A protein surface that mixes prolines and aromatic rings with charged side chains poses a double problem: a binder has to cover the nonpolar groups closely while leaving each charge either a partner or access to water. The target here is such a protein, the conserved region of an S26 peptidase from Alphaproteobacteria, and the binder is a nanobody. Nothing has been tested at the bench; all structures and effects on binding are a model's predictions.

Target sequence: MKIFPLMFLSCGALASTSFVHREPLVVWNASASVPIGLYAVQPIGDLAVTDLVVARPPAPLADWLTERHYLPKGAPLIKRVAALPGQKICRDGLAVSVDGIVMTQAREQDHADRPLPVWSGCFVLLPGEAFLLNWNEAASLDGRYFGAFPIEGVVGRAAPLWTREDD

Starting nanobody: EVQLVESGGGVVQPGGSLRLSCAASGFDFVLLNMYWYRQAAGIERELIASIKGKDDIKYVDSVKGRFTISRDNSENTMYLQMNSLRAEDTGLYYCAAKYFSRTEEDPYWGQGTLVTVSS

Predicted structure:
């Protein structure tokens, strides 16, 4: 039995249901920052650290991502919640920390040798903010460059429906 | 550190036009929410236009249809095209910017550029 025809039919059916709703029920992730594949968008309740979320970037960030061809126009981000209000976020040089624990390193440039955004110092997340960070992925474009993210942009939890295994 | 420098102010007759510019440096310009404020004598500074990203543009009623805000991300510059100027448009015009995610912080401010509409 050939797997590709069944997979295409499943993807097509899921994509067509997305046209019925203002918010997508399912999203395709082609980015390497999380496993490539289809993710269900589940209703958002209380956010917790480590939740994988689907987030719509605010207009300035969305435009930047599109302009640099990091993300197709209209595509959401899929990132993990690394911190919630009351937690302290710092960036010292390239080191990014949550509550004093270094989580990851930023890069100075992207794959095309273009500068990536820099912030420095510390701040405490305010109500209505989250820190989105795929700390296990060095190439992720997330809070290490953008700082805090507005929770109102979080569409829902991302739950894998089907993902392609890494090498 | 964001730095903002306004230009394009001057003296103009009623019904005339001016184009203000705000050059930004010291941060990735695309990630800034950008604003125009004006301050007439004896009045506190008022927001008159905002641009968030490419398409989220807002104006106060007193300038709608006469003023157009825009931005050129390749030049790191925001503009305010002011048409059909009136005497009440006289004042000091300020550029302001905020990082997109820090809505509760004070804006970065330019030094202002003077617009005089003399009748």
């Amino acid at each position: 039995m050939k797997i590709f025809p069944l997979m295409f039919l499943s993807c097509g059916a899921l994509a067509s249901t997305s046209f019925v709703h203002r918010e997508p029920l399912v999203v395709w992730n082609a980015s390497a920052s999380v496993p490539i594949g289809l993710y269900a968008v589940q209703p958002i309740g209380d956010l917790a650290v480590t939740d994988l979320v689907v987030a719509r970037p605010p207009a300035p960030l969305a435009d930047w991502l599109t302009e640099r061809h990091y993300l197709p126009k209209g595509a959401p981000l899929i990132k993990r919640v690394a911190a919630l209000p009351g937690q302290k976020i710092c960036r010292d040089g390239l080191a990014v920390s949550v509550d004093g624990i270094v989580m990851t390193q930023a890069r100075e440039q992207d794959h095309a040798d273009r500068p990536l955004p820099v912030w420095s110092g510390c701040f405490v997340l305010l109500p209505g903010e989250a820190f989105l960070l795929n700390w296990n992925e060095a190439a992720s474009l997330d809070g290490r460059y953008f700082g805090a993210f507005p929770i109102e942009g979080v569409v829902g939890r991302a739950a894998p429906l089907w993902t392609r295994e890494d090498d | 550190e964001v730095q903002l420098v306004e230009s394009g102010g001057g003296v103009v007759q009623p019904g005339g036009s001016l184009r203000l510019s705000c050059a930004a440096s010291g941060f990735d310009f695309v990630l800034l929410n950008m604003y125009w404020y004006r301050q007439a004598a004896g009045i506190e500074r008022e927001l008159i236009a905002s641009i968030k990203g490419k398409d989220d543009i807002k104006y106060v009623d007193s300038v709608k249809g006469r003023f157009t805000i825009s931005r050129d991300n390749s030049e790191n510059t925001m503009y305010l095209q002011m048409n059909s100027l009136r005497a009440e448009d006289t004042g000091l015009y300020y550029c302001a910017a905020k990082y997109f995610s820090r809505t509760e912080e004070d804006p970065y401010w330019g030094q202002g550029t003077l617009v005089t509409v003399s009748s």

Residues are numbered sequentially along each chain, without an antibody numbering scheme. Each variant is compared with the parent sequence, meaning the best design up to that point. The first parent is the starting nanobody, which the model cannot place reliably on the target.

What does L31->Y, in the binder's CDR1 loop, do?

Result: The variant ranks lower and is set aside. Tyrosine replaces a branched aliphatic side chain with a larger ring and a hydroxyl. Neither version has a dependable position on the target, so contacts cannot explain the drop.

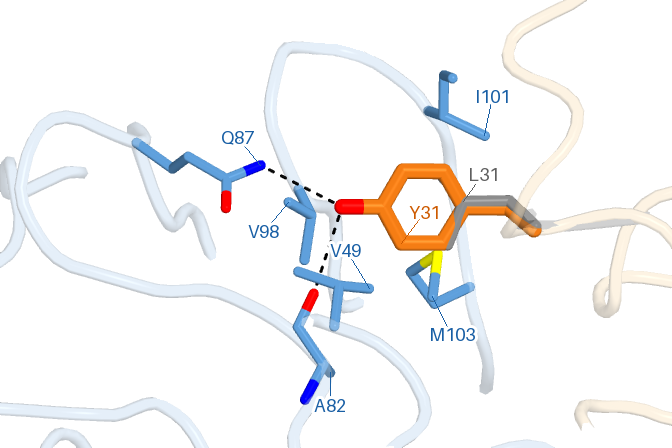
L31->Y, with the old binder overlaid on the new pose, shows the old side chain in gray, the new one in orange and target residues including V49, V98 and I101 in blue. Only one of the repeated predictions is pictured each time, with dashes for its possible hydrogen bonds; the description keeps to bonds found in a majority of the models.

How does R102->L fare in CDR3?

Result: It ranks about the same, and R102 stays. Trading a positive charge for a hydrophobic side chain leaves the binder's placement as uncertain as before.

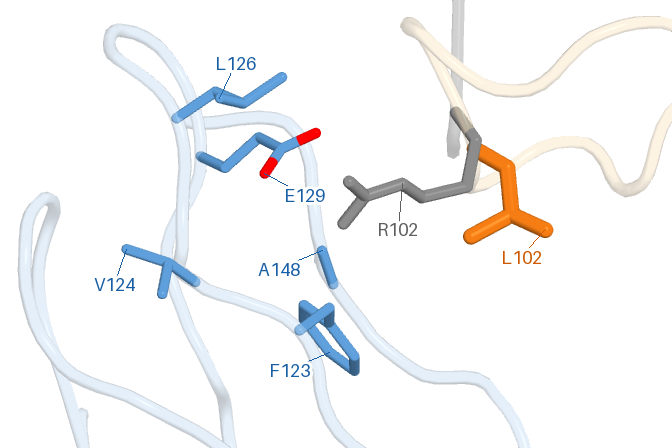
R102->L is shown with target F123, V124, L126, E129 and A148.

What follows from D28->Y in CDR1?

Result: The ranking is essentially unchanged, and the edit is not kept. The aspartate has no contacts that can be trusted, whereas the tyrosine lies against target W64 and P117 and hydrogen bonds to W64, R68 and the backbone of P115. Plausible contacts alone do not guarantee a higher rank.

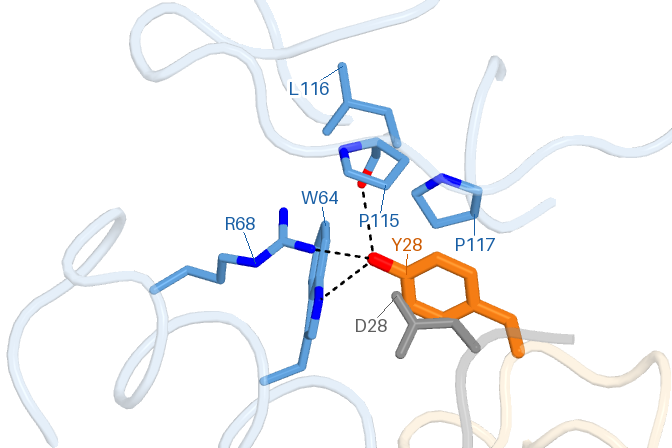
D28->Y is shown with target W64, R68, P115 and P117.

What is the effect of T103->R in CDR3?

Result: The variant ranks far higher and becomes the parent sequence. The long, positively charged arginine holds no consistent contact with the target, so direct interactions do not account for the gain.

The binder as a whole, however, now has a defined pose. Its F100 rests on target P58, P60, L61 and F146, and its CDR1 lies along the target helix that carries W64.

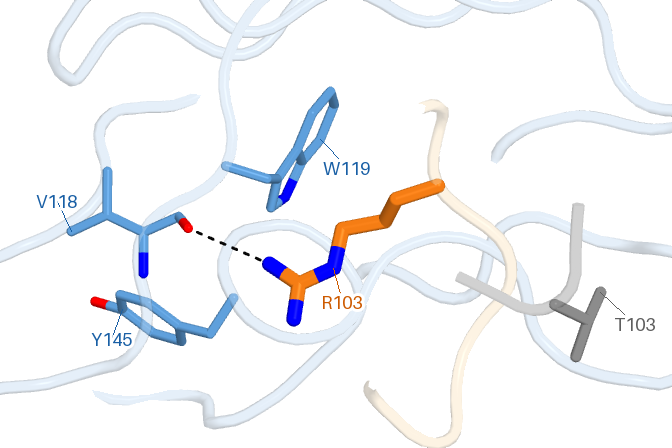
T103->R is shown with target V118, W119 and Y145, the old binder overlaid on the new pose.

Does V30->G, in CDR1, change the ranking?

Result: Hardly at all, and valine is retained. V30 sits against target D63, W64 and E67, while glycine only grazes P60. That side-chain packing appears to contribute little in this pose.

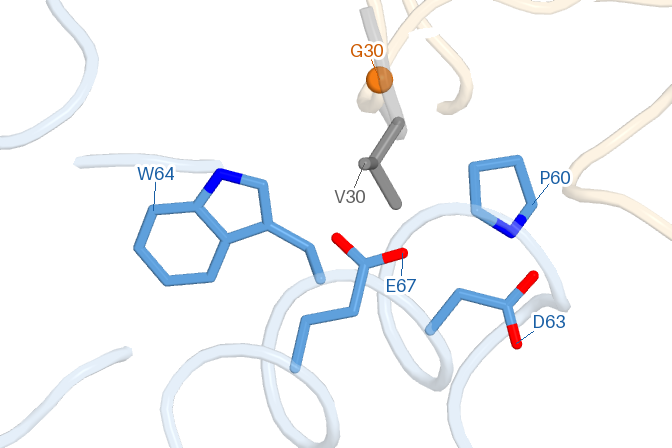
V30->G is shown with target P60, D63, W64 and E67.

What happens with R102->N in CDR3?

Result: The modelled interaction gets weaker, so R102 remains. Neither arginine nor the shorter, neutral asparagine has a lasting target partner, and the neighboring binder R103 even gains packing against target F123 and L126. The contacts leave this loss unexplained.

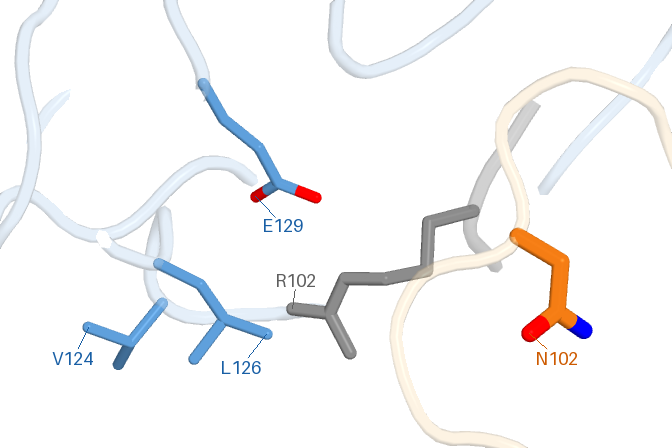
R102->N is shown with target V124, L126 and E129.

How does the charge reversal K52->E play out in CDR2?

Result: It is computed to be strongly unfavorable and is dropped. The lysine lies against target P60; with glutamate, the binder has no reliable pose. Lysine's methylene chain probably suits the proline ring, and an added negative charge may be unwelcome near the helix bearing target D63.

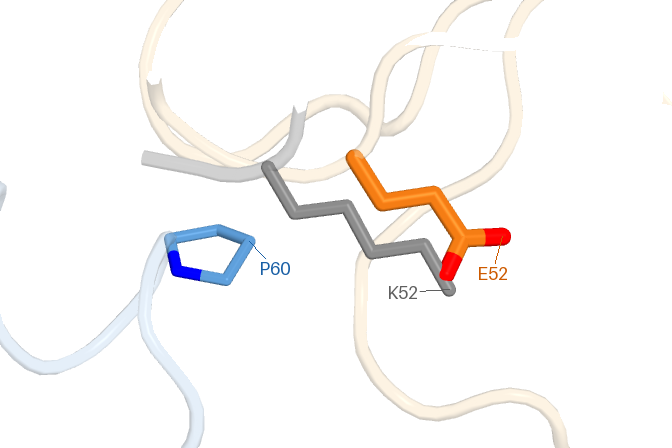
K52->E is shown with target P60.

What about G53->W, next door in CDR2?

Result: This variant ranks far worse, and glycine stays. G53 just brushes target A59, P60 and D63, and the model can no longer place the binder once tryptophan is there. The loop likely passes too close to the helix to fit an indole ring, or it may need glycine's backbone freedom.

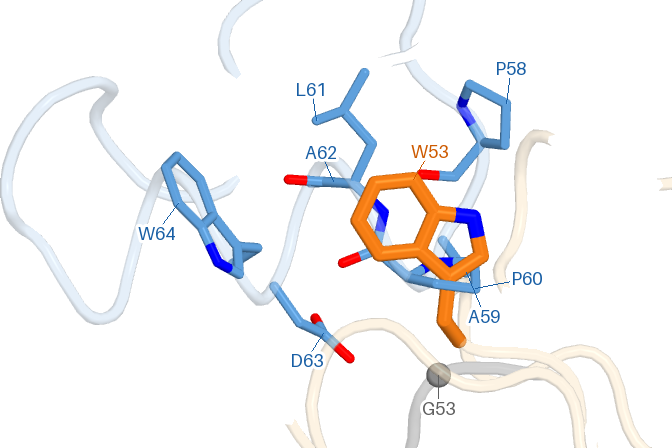
G53->W is overlaid on the parent's pose, with target residues including A59, P60 and D63.

Where does R102->H, in CDR3, rank?

Result: It ranks lower than the parent sequence, which is kept. Histidine, like the arginine it replaces, makes no persistent target contact, so the cause is unclear. Asparagine and histidine both fall short here, but leucine's even showing in the starting sequence cautions against assuming that a charge is always required.

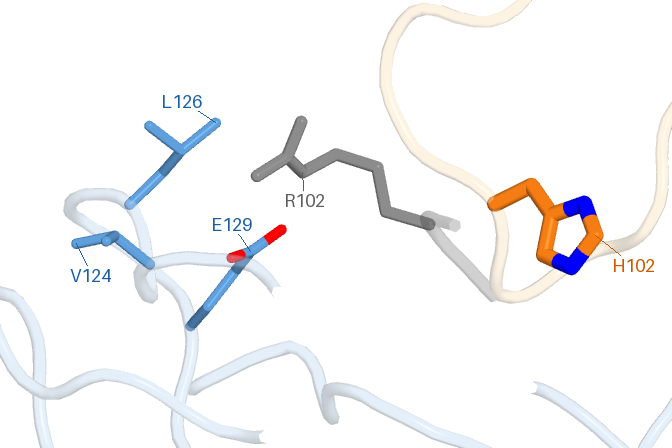
R102->H is shown with target V124, L126 and E129.

What does D28->F do in CDR1?

Result: The modelled interaction gets much weaker, and the edit is discarded. In this parent, binder D28 hydrogen bonds to target W64, while phenylalanine leaves the pose undefined. Its lack of a polar group may be the reason: tyrosine is similar in size, hydrogen bonds to W64 and is tolerated, though on a different parent.

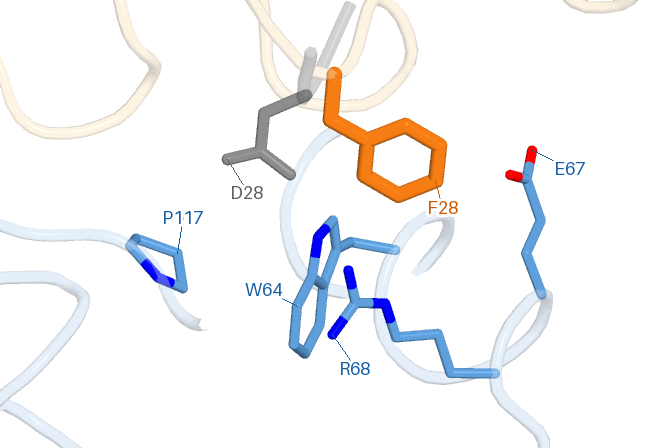
D28->F is overlaid on the parent's pose, with target W64, E67, R68 and P117.

How does K52->L compare in CDR2?

Result: It ranks far lower, so lysine stays. The packing against target P60 gives way to an uncertain placement. Since neutral leucine fails as glutamate does, charge repulsion cannot be the whole explanation. The position seems to need lysine's reach, its positive charge or both.

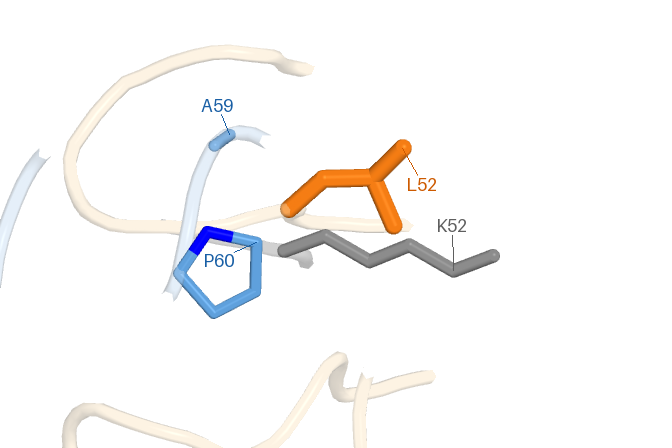
K52->L is shown with target A59 and P60.

What comes of D28->P in CDR1?

Result: The edit is computed to be highly unfavorable and is not carried forward. Proline's side chain cannot replace the hydrogen bond to target W64, and no trustworthy pose remains. This agrees with the phenylalanine result, although proline may also distort the loop by restricting its backbone.

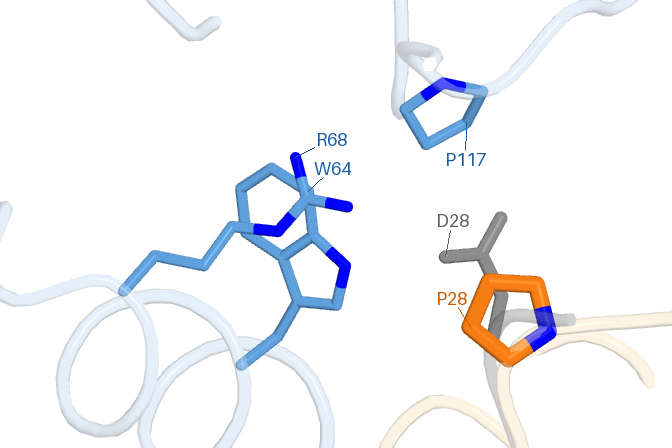
D28->P is overlaid on the parent's pose, with target W64, R68 and P117.

What is the effect of D56->I in CDR2?

Result: The variant ranks about level with the parent sequence, which stands. Aspartate only skims target A59, and isoleucine makes fuller contact with it. Binder K54 also comes to rest on target D63, and binder R102 hydrogen bonds to the backbone of target V124. These additions bring no clear predicted benefit.

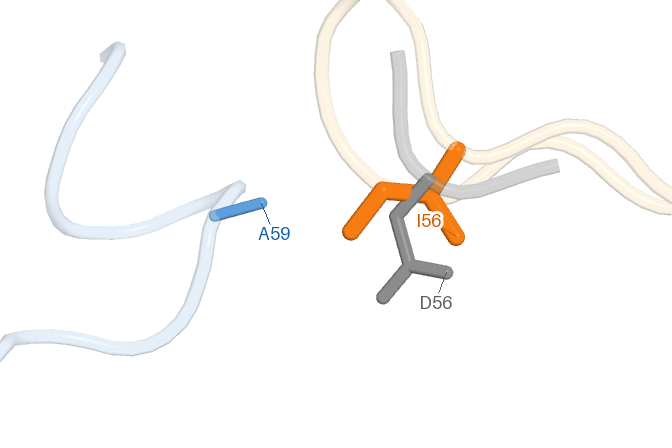
D56->I is shown with target A59.

How does R103->S fare in CDR3?

Result: It ranks worse, and arginine is retained. R103 has no steady partner, whereas serine lightly touches target E129 and binder K54 gains packing on target D63. Those contacts do not explain the decline. Arginine may act indirectly, through loop shape or longer-range attraction to the target's acidic residues.

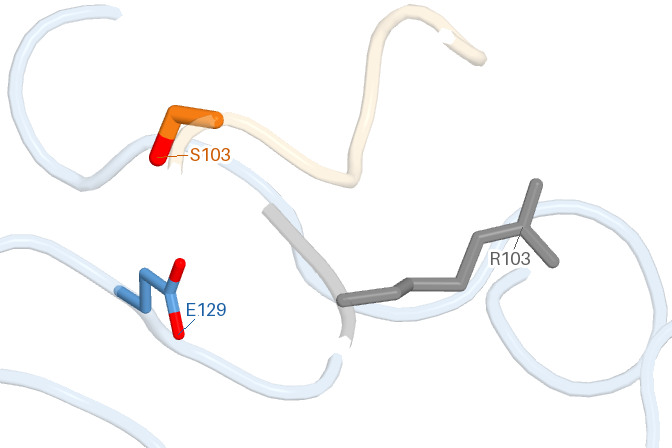
R103->S is shown with target E129, the old binder overlaid on the new pose.

What does F100->Y do in CDR3?

Result: It ranks far worse, and phenylalanine stays. F100 nestles among target P58, P60, L61 and F146, and with tyrosine the pose becomes unreliable. The added hydroxyl probably finds neither room nor a hydrogen-bond partner in this nonpolar patch.

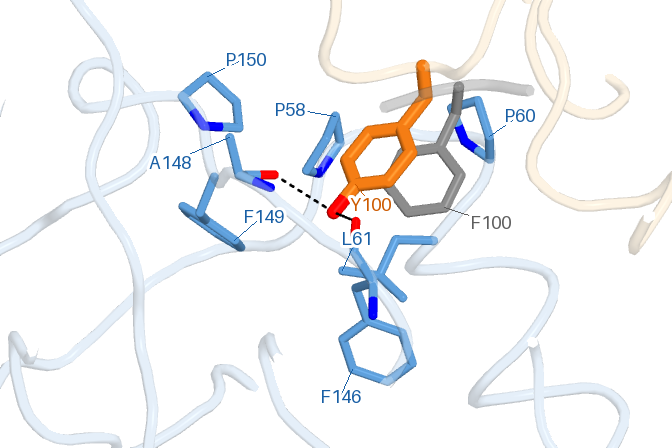
F100->Y is shown with target residues including P58, P60, L61 and F146.

What happens with N33->Y in CDR1?

Result: The modelled interaction gets much stronger, and this variant becomes the parent sequence. Asparagine scarcely reaches target P60, but tyrosine packs against it. Aromatic rings pair well with proline, whose ring hydrogens can sit against the electron-rich aromatic face.

The pose also shifts. Binder F27 now packs against target V118 and forms a backbone-to-backbone hydrogen bond with it, and binder V30 forms another with target L61. In exchange, binder D28 loses its bond to target W64, and V30 leaves target D63 and E67. The gain probably reflects both the new ring contact and this reseating of CDR1.

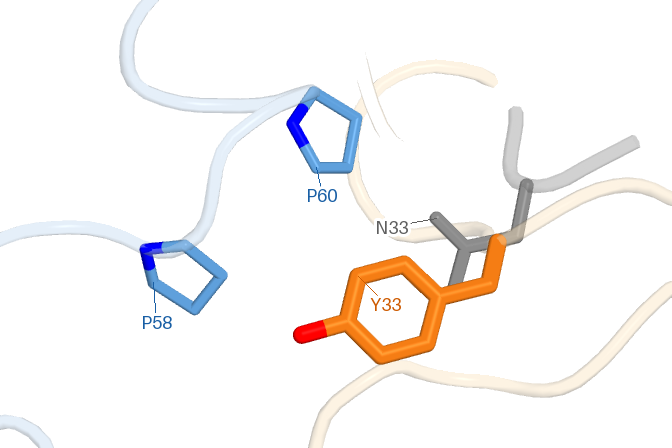
N33->Y is shown with target P58 and P60.

What does R103->S do in CDR3 with Y33 present?

Result: The ranking barely moves, and R103 stays. In the shifted pose, arginine forms a salt bridge with target E152. Serine has no regular target contact, while binder R102 gains a hydrogen bond to the backbone of target V124. That bond may compensate, or the salt bridge may be worth little in competition with water. The same edit can have different costs in different parents.

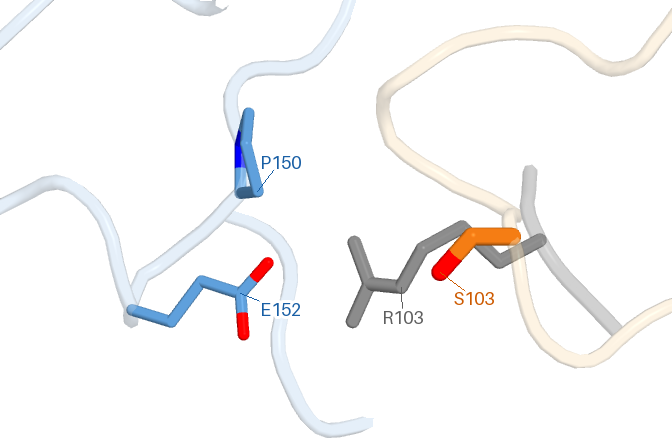
R103->S is shown with target P150 and E152.

How does V30->Y rank in CDR1?

Result: It ranks lower, so valine is kept. Tyrosine preserves the backbone bond to target L61 and the packing on W64, but loses valine's contact with P117. Binder F27 also loses both its packing and its backbone bond with target V118. The larger ring seems to lever this part of CDR1 away from the target loop.

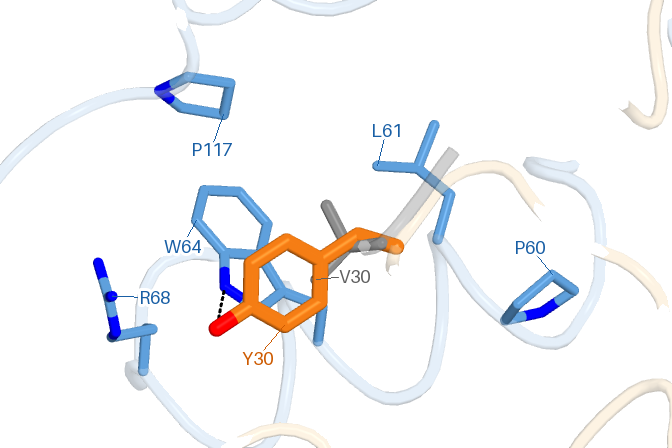
V30->Y is shown with target L61, W64 and P117, among others.

The best design overall is N33->Y/T103->R, which ranks far higher than the start and has a confidently predicted interface.

Final nanobody: EVQLVESGGGVVQPGGSLRLSCAASGFDFVLLYMYWYRQAAGIERELIASIKGKDDIKYVDSVKGRFTISRDNSENTMYLQMNSLRAEDTGLYYCAAKYFSRREEDPYWGQGTLVTVSS

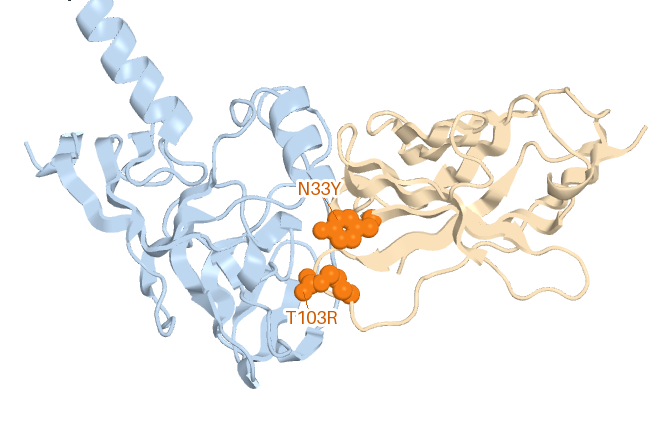
The whole final complex shows the target in pale blue, the binder in pale orange and the side chains that differ from the start as orange spheres.

The predictions favor a binder that covers the target's proline-rich patch with aromatic rings: tyrosine at 33 against target P60, and phenylalanine at 100 against target P58, L61 and P150. Binder L31 and S101 extend this cover to target F146 and A148. CDR1 attaches through backbone bonds from F27 and V30, with compact valine preferred to tyrosine at 30.

Polar contacts complete the modelled interface, pairing binder K54, D55, N73, R102 and R103 with target D63, K73, E67, E129 and E152, respectively. The first three are untested by edits, and arginine at 103 matters less once Y33 is present. Results from before the pose shift also favor lysine at 52, glycine at 53, arginine at 102 and a hydrogen-bonding side chain at 28. They argue against a hydroxyl on the ring at 100, a bulky residue at 53, and glutamate or leucine at 52.